# Tuning a nanobody against Imm1

The target is the Streptomyces immunity protein Imm1, or possibly one domain of it: MELPAIRKRQCRNGRNVLEFKVRAYYNRSHIDGLAVISTPEDVDTLIEALASGPEFENMATLYSLQREFLPTGVPDHEFLIGANRERLLGIVSYIDDANYLSLGSPEARNEEIVEYYIDDNAREFPASAEIPIPIAREAVKEFLLSGGQRPTCVAWQKEPEI

The starting nanobody, numbered sequentially along its chain: QVQLVESGGGLVQAGDSLRLSCAASGRTDSIKSMAWFRQAPGKEREFVAAIRLVGGSTYYADSVRGRFTISKDNAKNTVNLRMNSLKSEDTAIYYCAAGSSRLYGLLPAEEAYEYWGQGTQVTVSS

Here is the predicted structure of the unmutated complex.
Amino acid sequence: MELPAIRKRQCRNGRNVLEFKVRAYYNRSHIDGLAVISTPEDVDTLIEALASGPEFENMATLYSLQREFLPTGVPDHEFLIGANRERLLGIVSYIDDANYLSLGSPEARNEEIVEYYIDDNAREFPASAEIPIPIAREAVKEFLLSGGQRPTCVAWQKEPEI
Amino acid sequence: QVQLVESGGGLVQAGDSLRLSCAASGRTDSIKSMAWFRQAPGKEREFVAAIRLVGGSTYYADSVRGRFTISKDNAKNTVNLRMNSLKSEDTAIYYCAAGSSRLYGLLPAEEAYEYWGQGTQVTVSS
Repeated sequence: MELPAIRKRQCRNGRNVLEFKVRAYYNRSHIDGLAVISTPEDVDTLIEALASGPEFENMATLYSLQREFLPTGVPDHEFLIGANRERLLGIVSYIDDANYLSLGSPEARNEEIVEYYIDDNAREFPASAEIPIPIAREAVKEFLLSGGQRPTCVAWQKEPEI
Repeated sequence: QVQLVESGGGLVQAGDSLRLSCAASGRTDSIKSMAWFRQAPGKEREFVAAIRLVGGSTYYADSVRGRFTISKDNAKNTVNLRMNSLKSEDTAIYYCAAGSSRLYGLLPAEEAYEYWGQGTQVTVSS
């Protein structure tokens, strides 16, 4: 797992926004400093860490450093990426003014729940939200390269807000 | 313009259970998450548990996972914290917090919460 190397190398250059495009949290060591995803190859490293790592650390939260924070000092968006190696499937979720989940097969049964984990905390998703890991990987790369926009390479389902 | 009122604190013995409640009132339509934090004497305030009001996703600190359960009732503006198997190290003032962020990764972060209650004391004697 190559997480610390990414963070250390980017901090050394002393440049700011252009060298740190996406911050990621999926490992407790990231409490001292979030992992930084700067290149498509860093996305490959992230996906492998989620798929090959501990079962209860198979989802990450991401936000782009190319978007302005809200006046309250927090990000205005979040991108979730999870990977399950046994099923060879993953999930993406995009959160801004609404919640978006990936949509796999429209014919899949929505009654079944799958779980992904951040800090041993379960997130439940409908099984219809699971997509092949290669598609989830491409979505994260698009998110990175677009400066934090919701990827277009994934079909999305949207839940109403009450 | 949101008021949070905690209730249910008290003195209990180690191993006992206790249930805290937090009711939100006022202009609550923008509230998307609620959480419990706690502060023991001489220590910094720490995250305990949080819940997203839409969808019900939960998030727990390691020290309480498996023992505490956060839940919302049928009214989306009230949350409860059921605390089982209490230990002396759970002694603290427990604060309810509420915020407008829908982001999952911010649930344990104090910065996500704009409104805070006055706190309720929980004391666990050994």

Every structure and binding outcome here is a computer prediction, not a measurement.

## Candidate 1: Y104F and A109F

With Y104F and A109F in CDR3, the predicted effect is positive. Binder Y104 rested against target I118 and R123. Phenylalanine keeps those contacts and the backbone hydrogen bond to target E78, and adds M59, L80 and N121. Losing the hydroxyl plausibly suits this largely greasy patch.

Binder A109 had no steady partner, whereas F109 reaches target E2, L3 and I31. Either substitution could account for the gain, and both enter the running best.

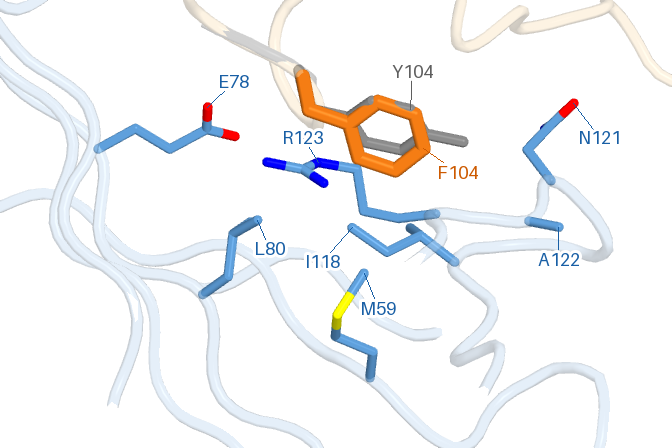
Y104F beside target M59, E78, L80, I118 and R123, with the old side chain gray, the new one orange and target residues blue. In every panel, a dashed line is a polar contact in that particular model; the description keeps to bonds found in a majority of the models.

## Candidate 2: R52D and R102V

Pairing R52D in CDR2 with R102V in CDR3 has a strongly negative predicted effect. Binder R52 formed a salt bridge with target E159, despite lying near the positive R123, and aspartate finds no lasting contact. Binder R102 paired with target E161 and hydrogen-bonded to the D97 backbone, while valine only leans on I95. The target's acidic tail loses both salt bridges, a likely reason to prefer the arginines.

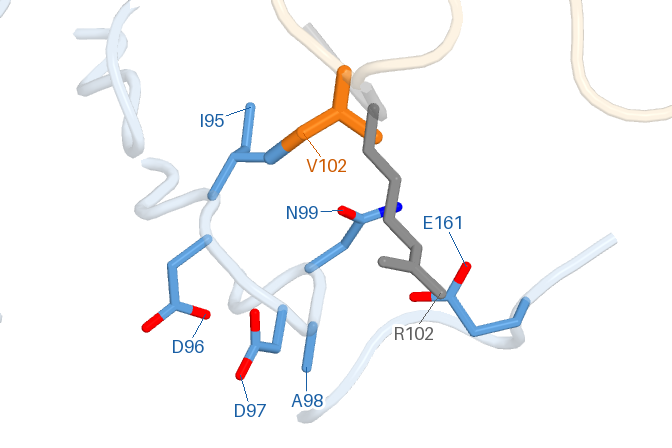
R102V with target I95, D97, A98 and E161.

## Candidate 3: Y59K, F104A, E111P and A112Y

The predicted effect of Y59K in CDR2 plus F104A, E111P and A112Y in CDR3 is sharply negative. No reliable pose emerges, so only the old contacts offer clues. Alanine removes the ring at binder 104, and proline replaces a glutamate that lay along target L3 and T72 to V74. Binder Y59 sat against target N121, and A112 only grazed V74. The blame cannot be divided.

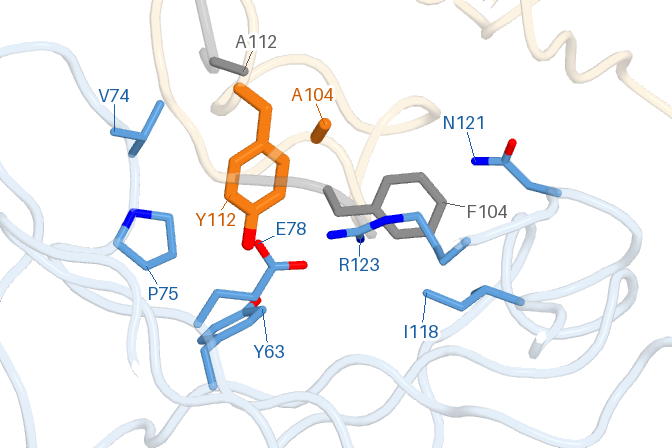
F104A and A112Y with target V74, E78, I118 and R123.

## Candidate 4: F104L and E111R

For F104L with E111R, the predicted effect is negative. Leucine at binder 104 keeps the backbone bond to target E78 but packs only against R123, suggesting that greasiness cannot replace the ring's breadth. Binder R111 hydrogen-bonds to target Y63, giving up the glutamate's contacts with L3 and the T72 loop. The running best stands.

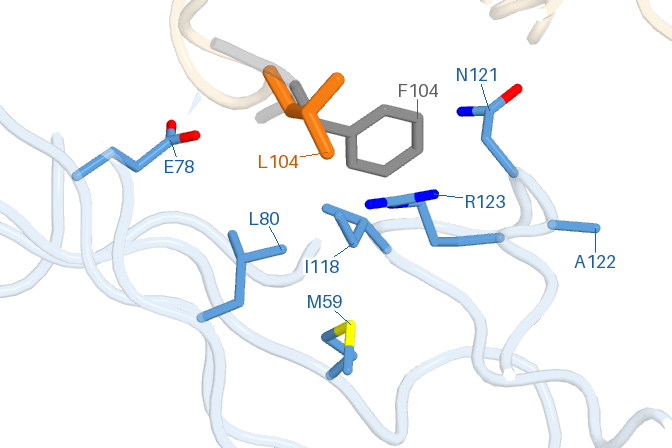
F104L among target M59, L80, I118 and R123.

## Candidate 5: T58P and P108R

T58P in CDR2 and P108R in CDR3 give a positive predicted effect. Binder position 58 skims target N121 and A122 both before and after. The visible change is at 108, where proline hardly reached target M1, but arginine lies against I31 and forms a salt bridge with D119. Its long stem and charged tip seem suited to this mixed surface, although P58 may also help by stiffening the backbone. Both carry forward.

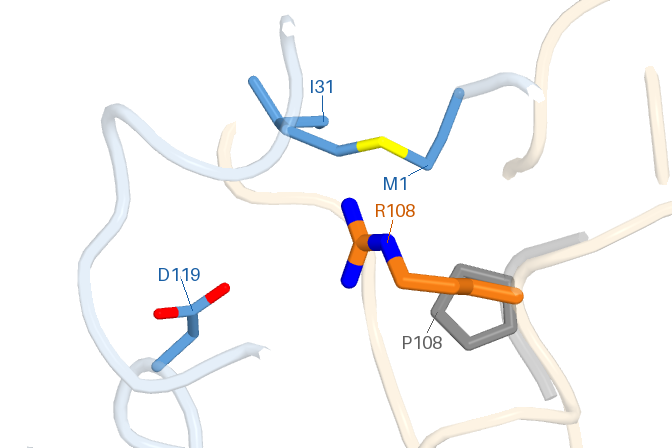
P108R with target M1, I31 and D119.

## Candidate 6: S101K and A112V

Combining S101K and A112V in CDR3 makes the predicted effect strongly negative. Both residues previously just brushed the target. Now binder K101 packs against target L70 and D76, and V112 against V74. However, binder L103 and L106 lose target V74, and F104 loses M59. Added bulk at the edge may be displacing more useful contacts.

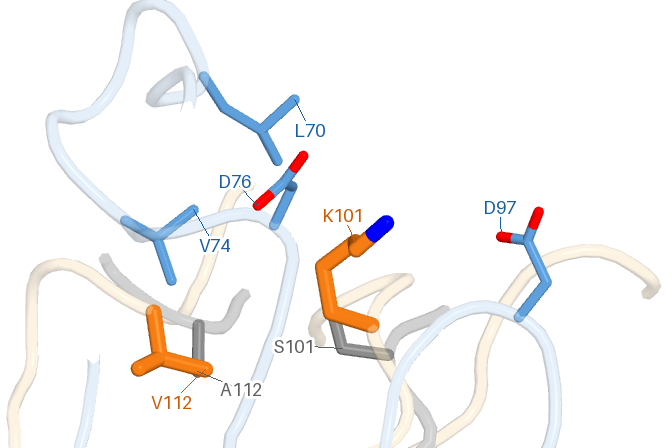
S101K and A112V near target L70, V74 and D76.

## Candidate 7: R52S, F104M, L106P and F109G

Together, R52S, F104M, L106P and F109G have a large negative predicted effect, leaving no trustworthy pose. The binder loses its charged partner for target E159, its ring against M59 and L80, and its ring against M1 and L3. Proline also replaces L106, which packed against target Y63, V74 and P75 and shared a backbone hydrogen bond with E78. Any of these losses could matter.

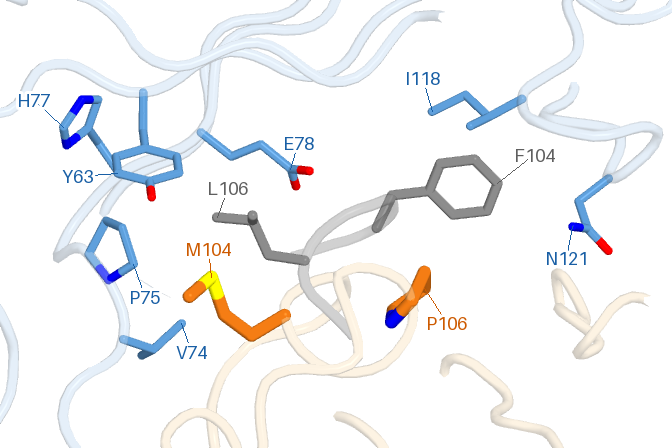
F104M and L106P, laid onto the earlier design's pose, with target Y63, V74, E78 and I118.

## Candidate 8: S33A, L53W, V54I and Y59Q

The predicted effect is positive for S33A in CDR1 together with L53W, V54I and Y59Q in CDR2. Binder positions 33 and 53 have no steady target contact in either form. I54 rests on target E161 as valine did, and Q59 keeps N121 while letting go of I118.

Elsewhere, binder R52 gains packing against target R123, R108 against Y25, and E111 against E2. The substituted residues' own contacts do not explain the gain, so a subtle resettling of the loops is one possibility. All four join the running best.

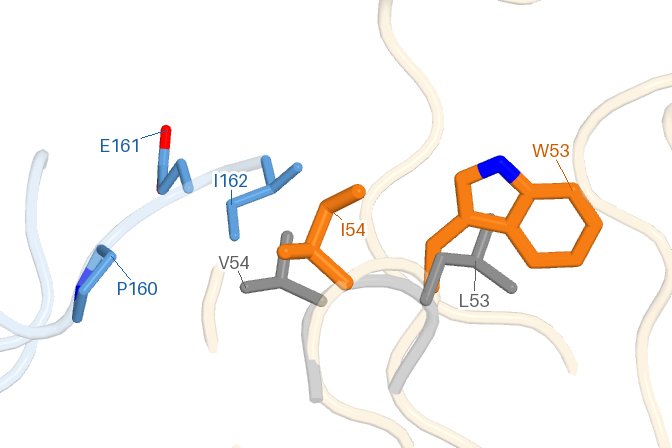
V54I and L53W with target P160, E161 and I162.

## Candidate 9: S57F and G105L

S57F in CDR2 with G105L in CDR3 yields a heavily negative predicted effect and no dependable pose. Binder S57 only skirted target A122 and R123, while G105 hydrogen-bonded to target E78 through its backbone. Glycine allows close approach and unusual backbone angles, which leucine may disrupt, though the new ring at 57 could also interfere.

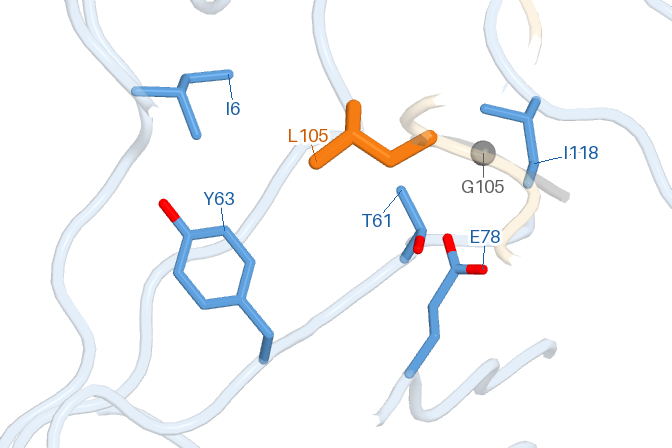
G105L with target T61, Y63, E78 and I118.

## Candidate 10: R52Q and L106Q

When R52Q accompanies L106Q, the predicted effect is strongly negative. Neutral binder Q52 loses the salt bridge to target E159, and binder R102 loses its bridge to E161 too. Binder Q106 keeps target V74 and P75 but loses L3, Y63 and the backbone bond to E78. A polar amide appears ill suited to this hydrophobic hollow.

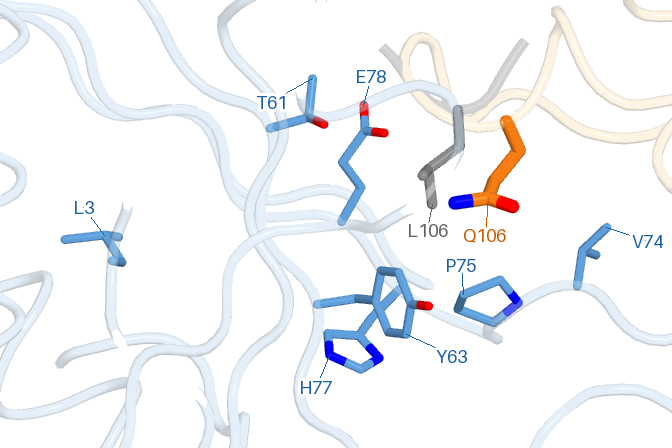
L106Q among target L3, Y63, V74, P75 and E78.

## Candidate 11: S101W and G105I

The CDR3 pair S101W and G105I has a large negative predicted effect. Binder W101 spreads over target L70, V74 and P75, which serine hardly reached. I105 retains glycine's backbone bond to target E78 and adds packing against Y25 and T61. Yet binder R52 loses target E159 and R123, and D62 no longer packs against R28. As in candidate 6, extra local contact may come at the expense of the overall fit.

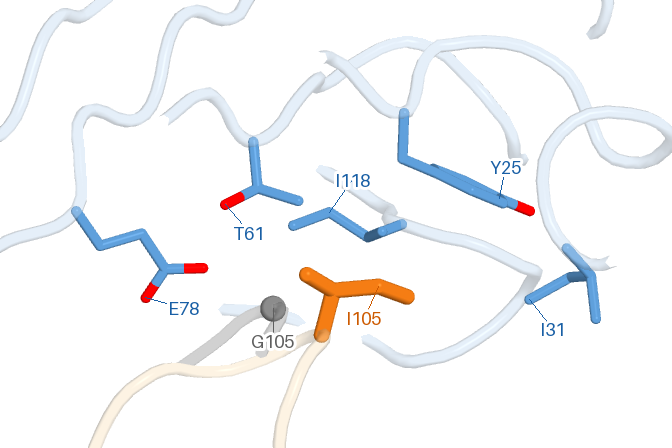
G105I with target Y25, T61 and E78.

## Candidate 12: R52W and L106N

With R52W and L106N, the predicted effect is steeply negative, and the complex cannot be placed with confidence. Tryptophan cannot replace the binder's salt bridge to target E159, and asparagine puts a short polar group where leucine met target L3, Y63 and V74. The likely problems echo candidate 10.

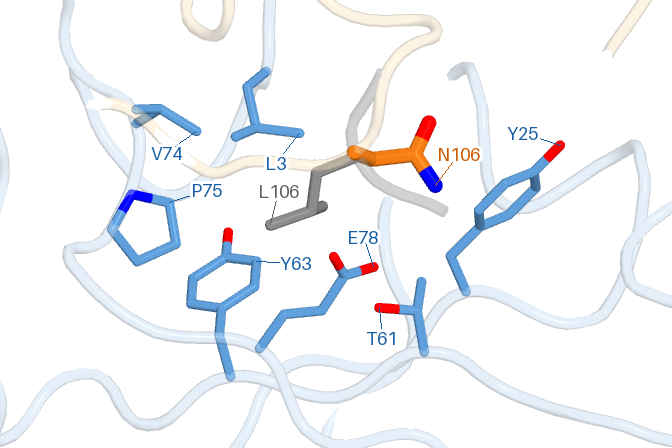
L106N, laid onto the earlier design's pose, with target L3, Y63, V74 and P75.

## Candidate 13: Q59T and R102M

Q59T and R102M produce a negative predicted effect. Binder T59 meets target N121 just as glutamine did. M102 settles on target I95, giving up arginine's contacts with D97, A98 and E161. Methionine has length but no charge or hydrogen-bond donor in its side chain, making 102 the likelier source of the loss.

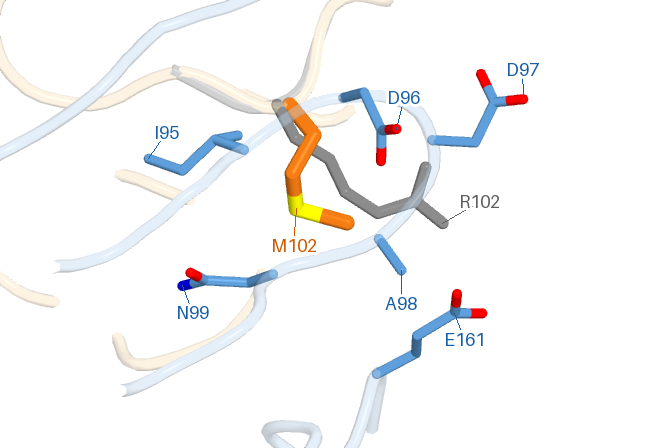
R102M with target I95, D97, A98 and E161.

## Candidate 14: F104S and Y113P

For F104S and Y113P in CDR3, the predicted effect is strongly negative, with no credible pose. Serine is too small and polar to stand in for the ring against target M59, L80 and I118. Binder Y113 scarcely touched target T72, but proline there could distort the loop.

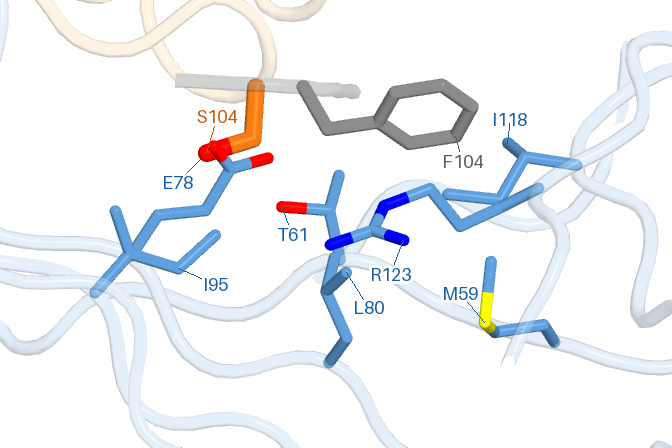
F104S, laid onto the earlier design's pose, with target M59, L80, I118 and R123.

## Candidate 15: R52N, P58F, R102P and F109I

Introducing R52N, P58F, R102P and F109I has a large negative predicted effect. Binder N52 only grazes target I162, and P102 only grazes I95 and N99, so both arginine salt bridges disappear. Binder F58 stays peripheral, and I109 keeps target L3. The pose shifts and binder K32 picks up target E161, apparently without compensating, while F104 loses M59.

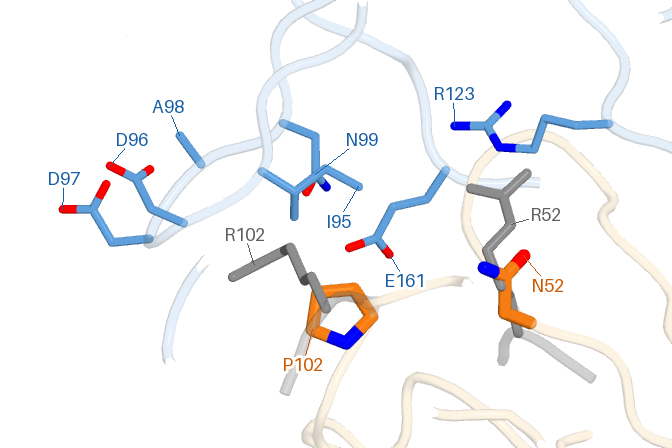
R102P and R52N with target I95, D97, R123 and E161.

## Candidate 16: G105P and R108K

The predicted effect of G105P with R108K is sharply negative, and no convincing pose remains. Proline has no backbone NH and restricts the loop where binder G105 bonded to target E78. Lysine keeps the charge at binder 108 but may not match arginine's packing against target Y25 and I31. Chemistry points more toward the proline, though neither is tested alone.

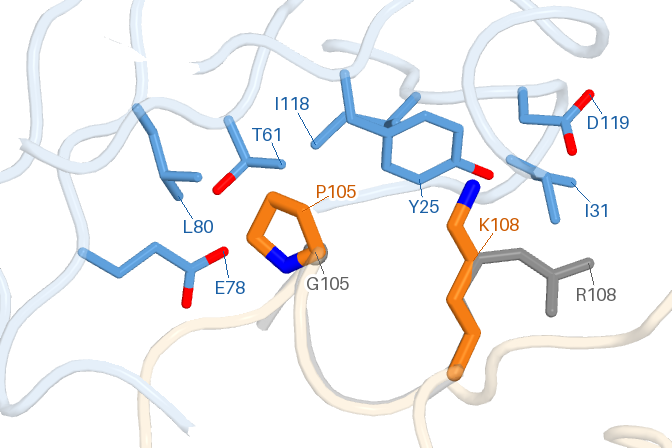
R108K and G105P, laid onto the earlier design's pose, with target Y25, I31 and E78.

## What Imm1 wants from a binder

The overall best is candidate 8, which has a confidently modelled interface and is predicted to bind far better than the start. It carries S33A, L53W, V54I, T58P, Y59Q, Y104F, P108R and A109F.

Its sequence: QVQLVESGGGLVQAGDSLRLSCAASGRTDSIKAMAWFRQAPGKEREFVAAIRWIGGSPQYADSVRGRFTISKDNAKNTVNLRMNSLKSEDTAIYYCAAGSSRLFGLLRFEEAYEYWGQGTQVTVSS

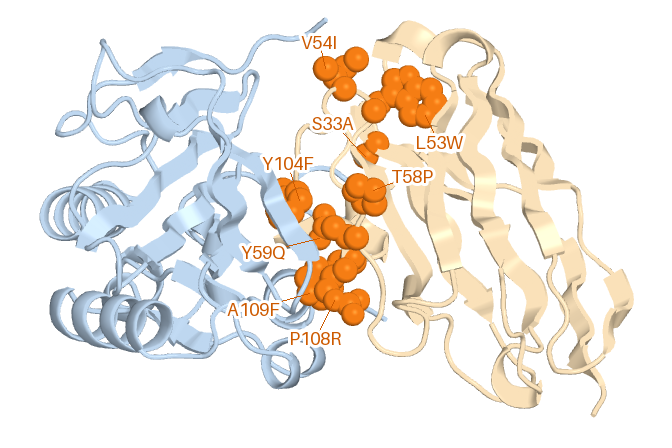
The whole final complex, with the target pale blue, the binder pale orange and side chains that differ from the start as orange spheres.

Every candidate changes several residues, so preferences at single positions are inferences. The predictions favor a CDR3 core of F104, G105 and L106, all bonding to target E78 through their backbones. That means an aromatic ring against target M59, L80 and I118, a glycine beside it, and a hydrophobic side chain against L3, Y63, V74 and P75.

Around this core, they favor binder arginines at 52 and 102 for target E159 and E161, and at 108 against Y25 and I31. Binder F109 covers target L3, and E111 follows the T72 loop. Framework D62 and R65, never varied, supply salt bridges to target R28 and D120.

The predictions argue against removing the charge at binder 52 or 102, losing the ring at 104, giving 105 a side chain, making 106 polar, or adding bulk at 101, even when it creates new contacts.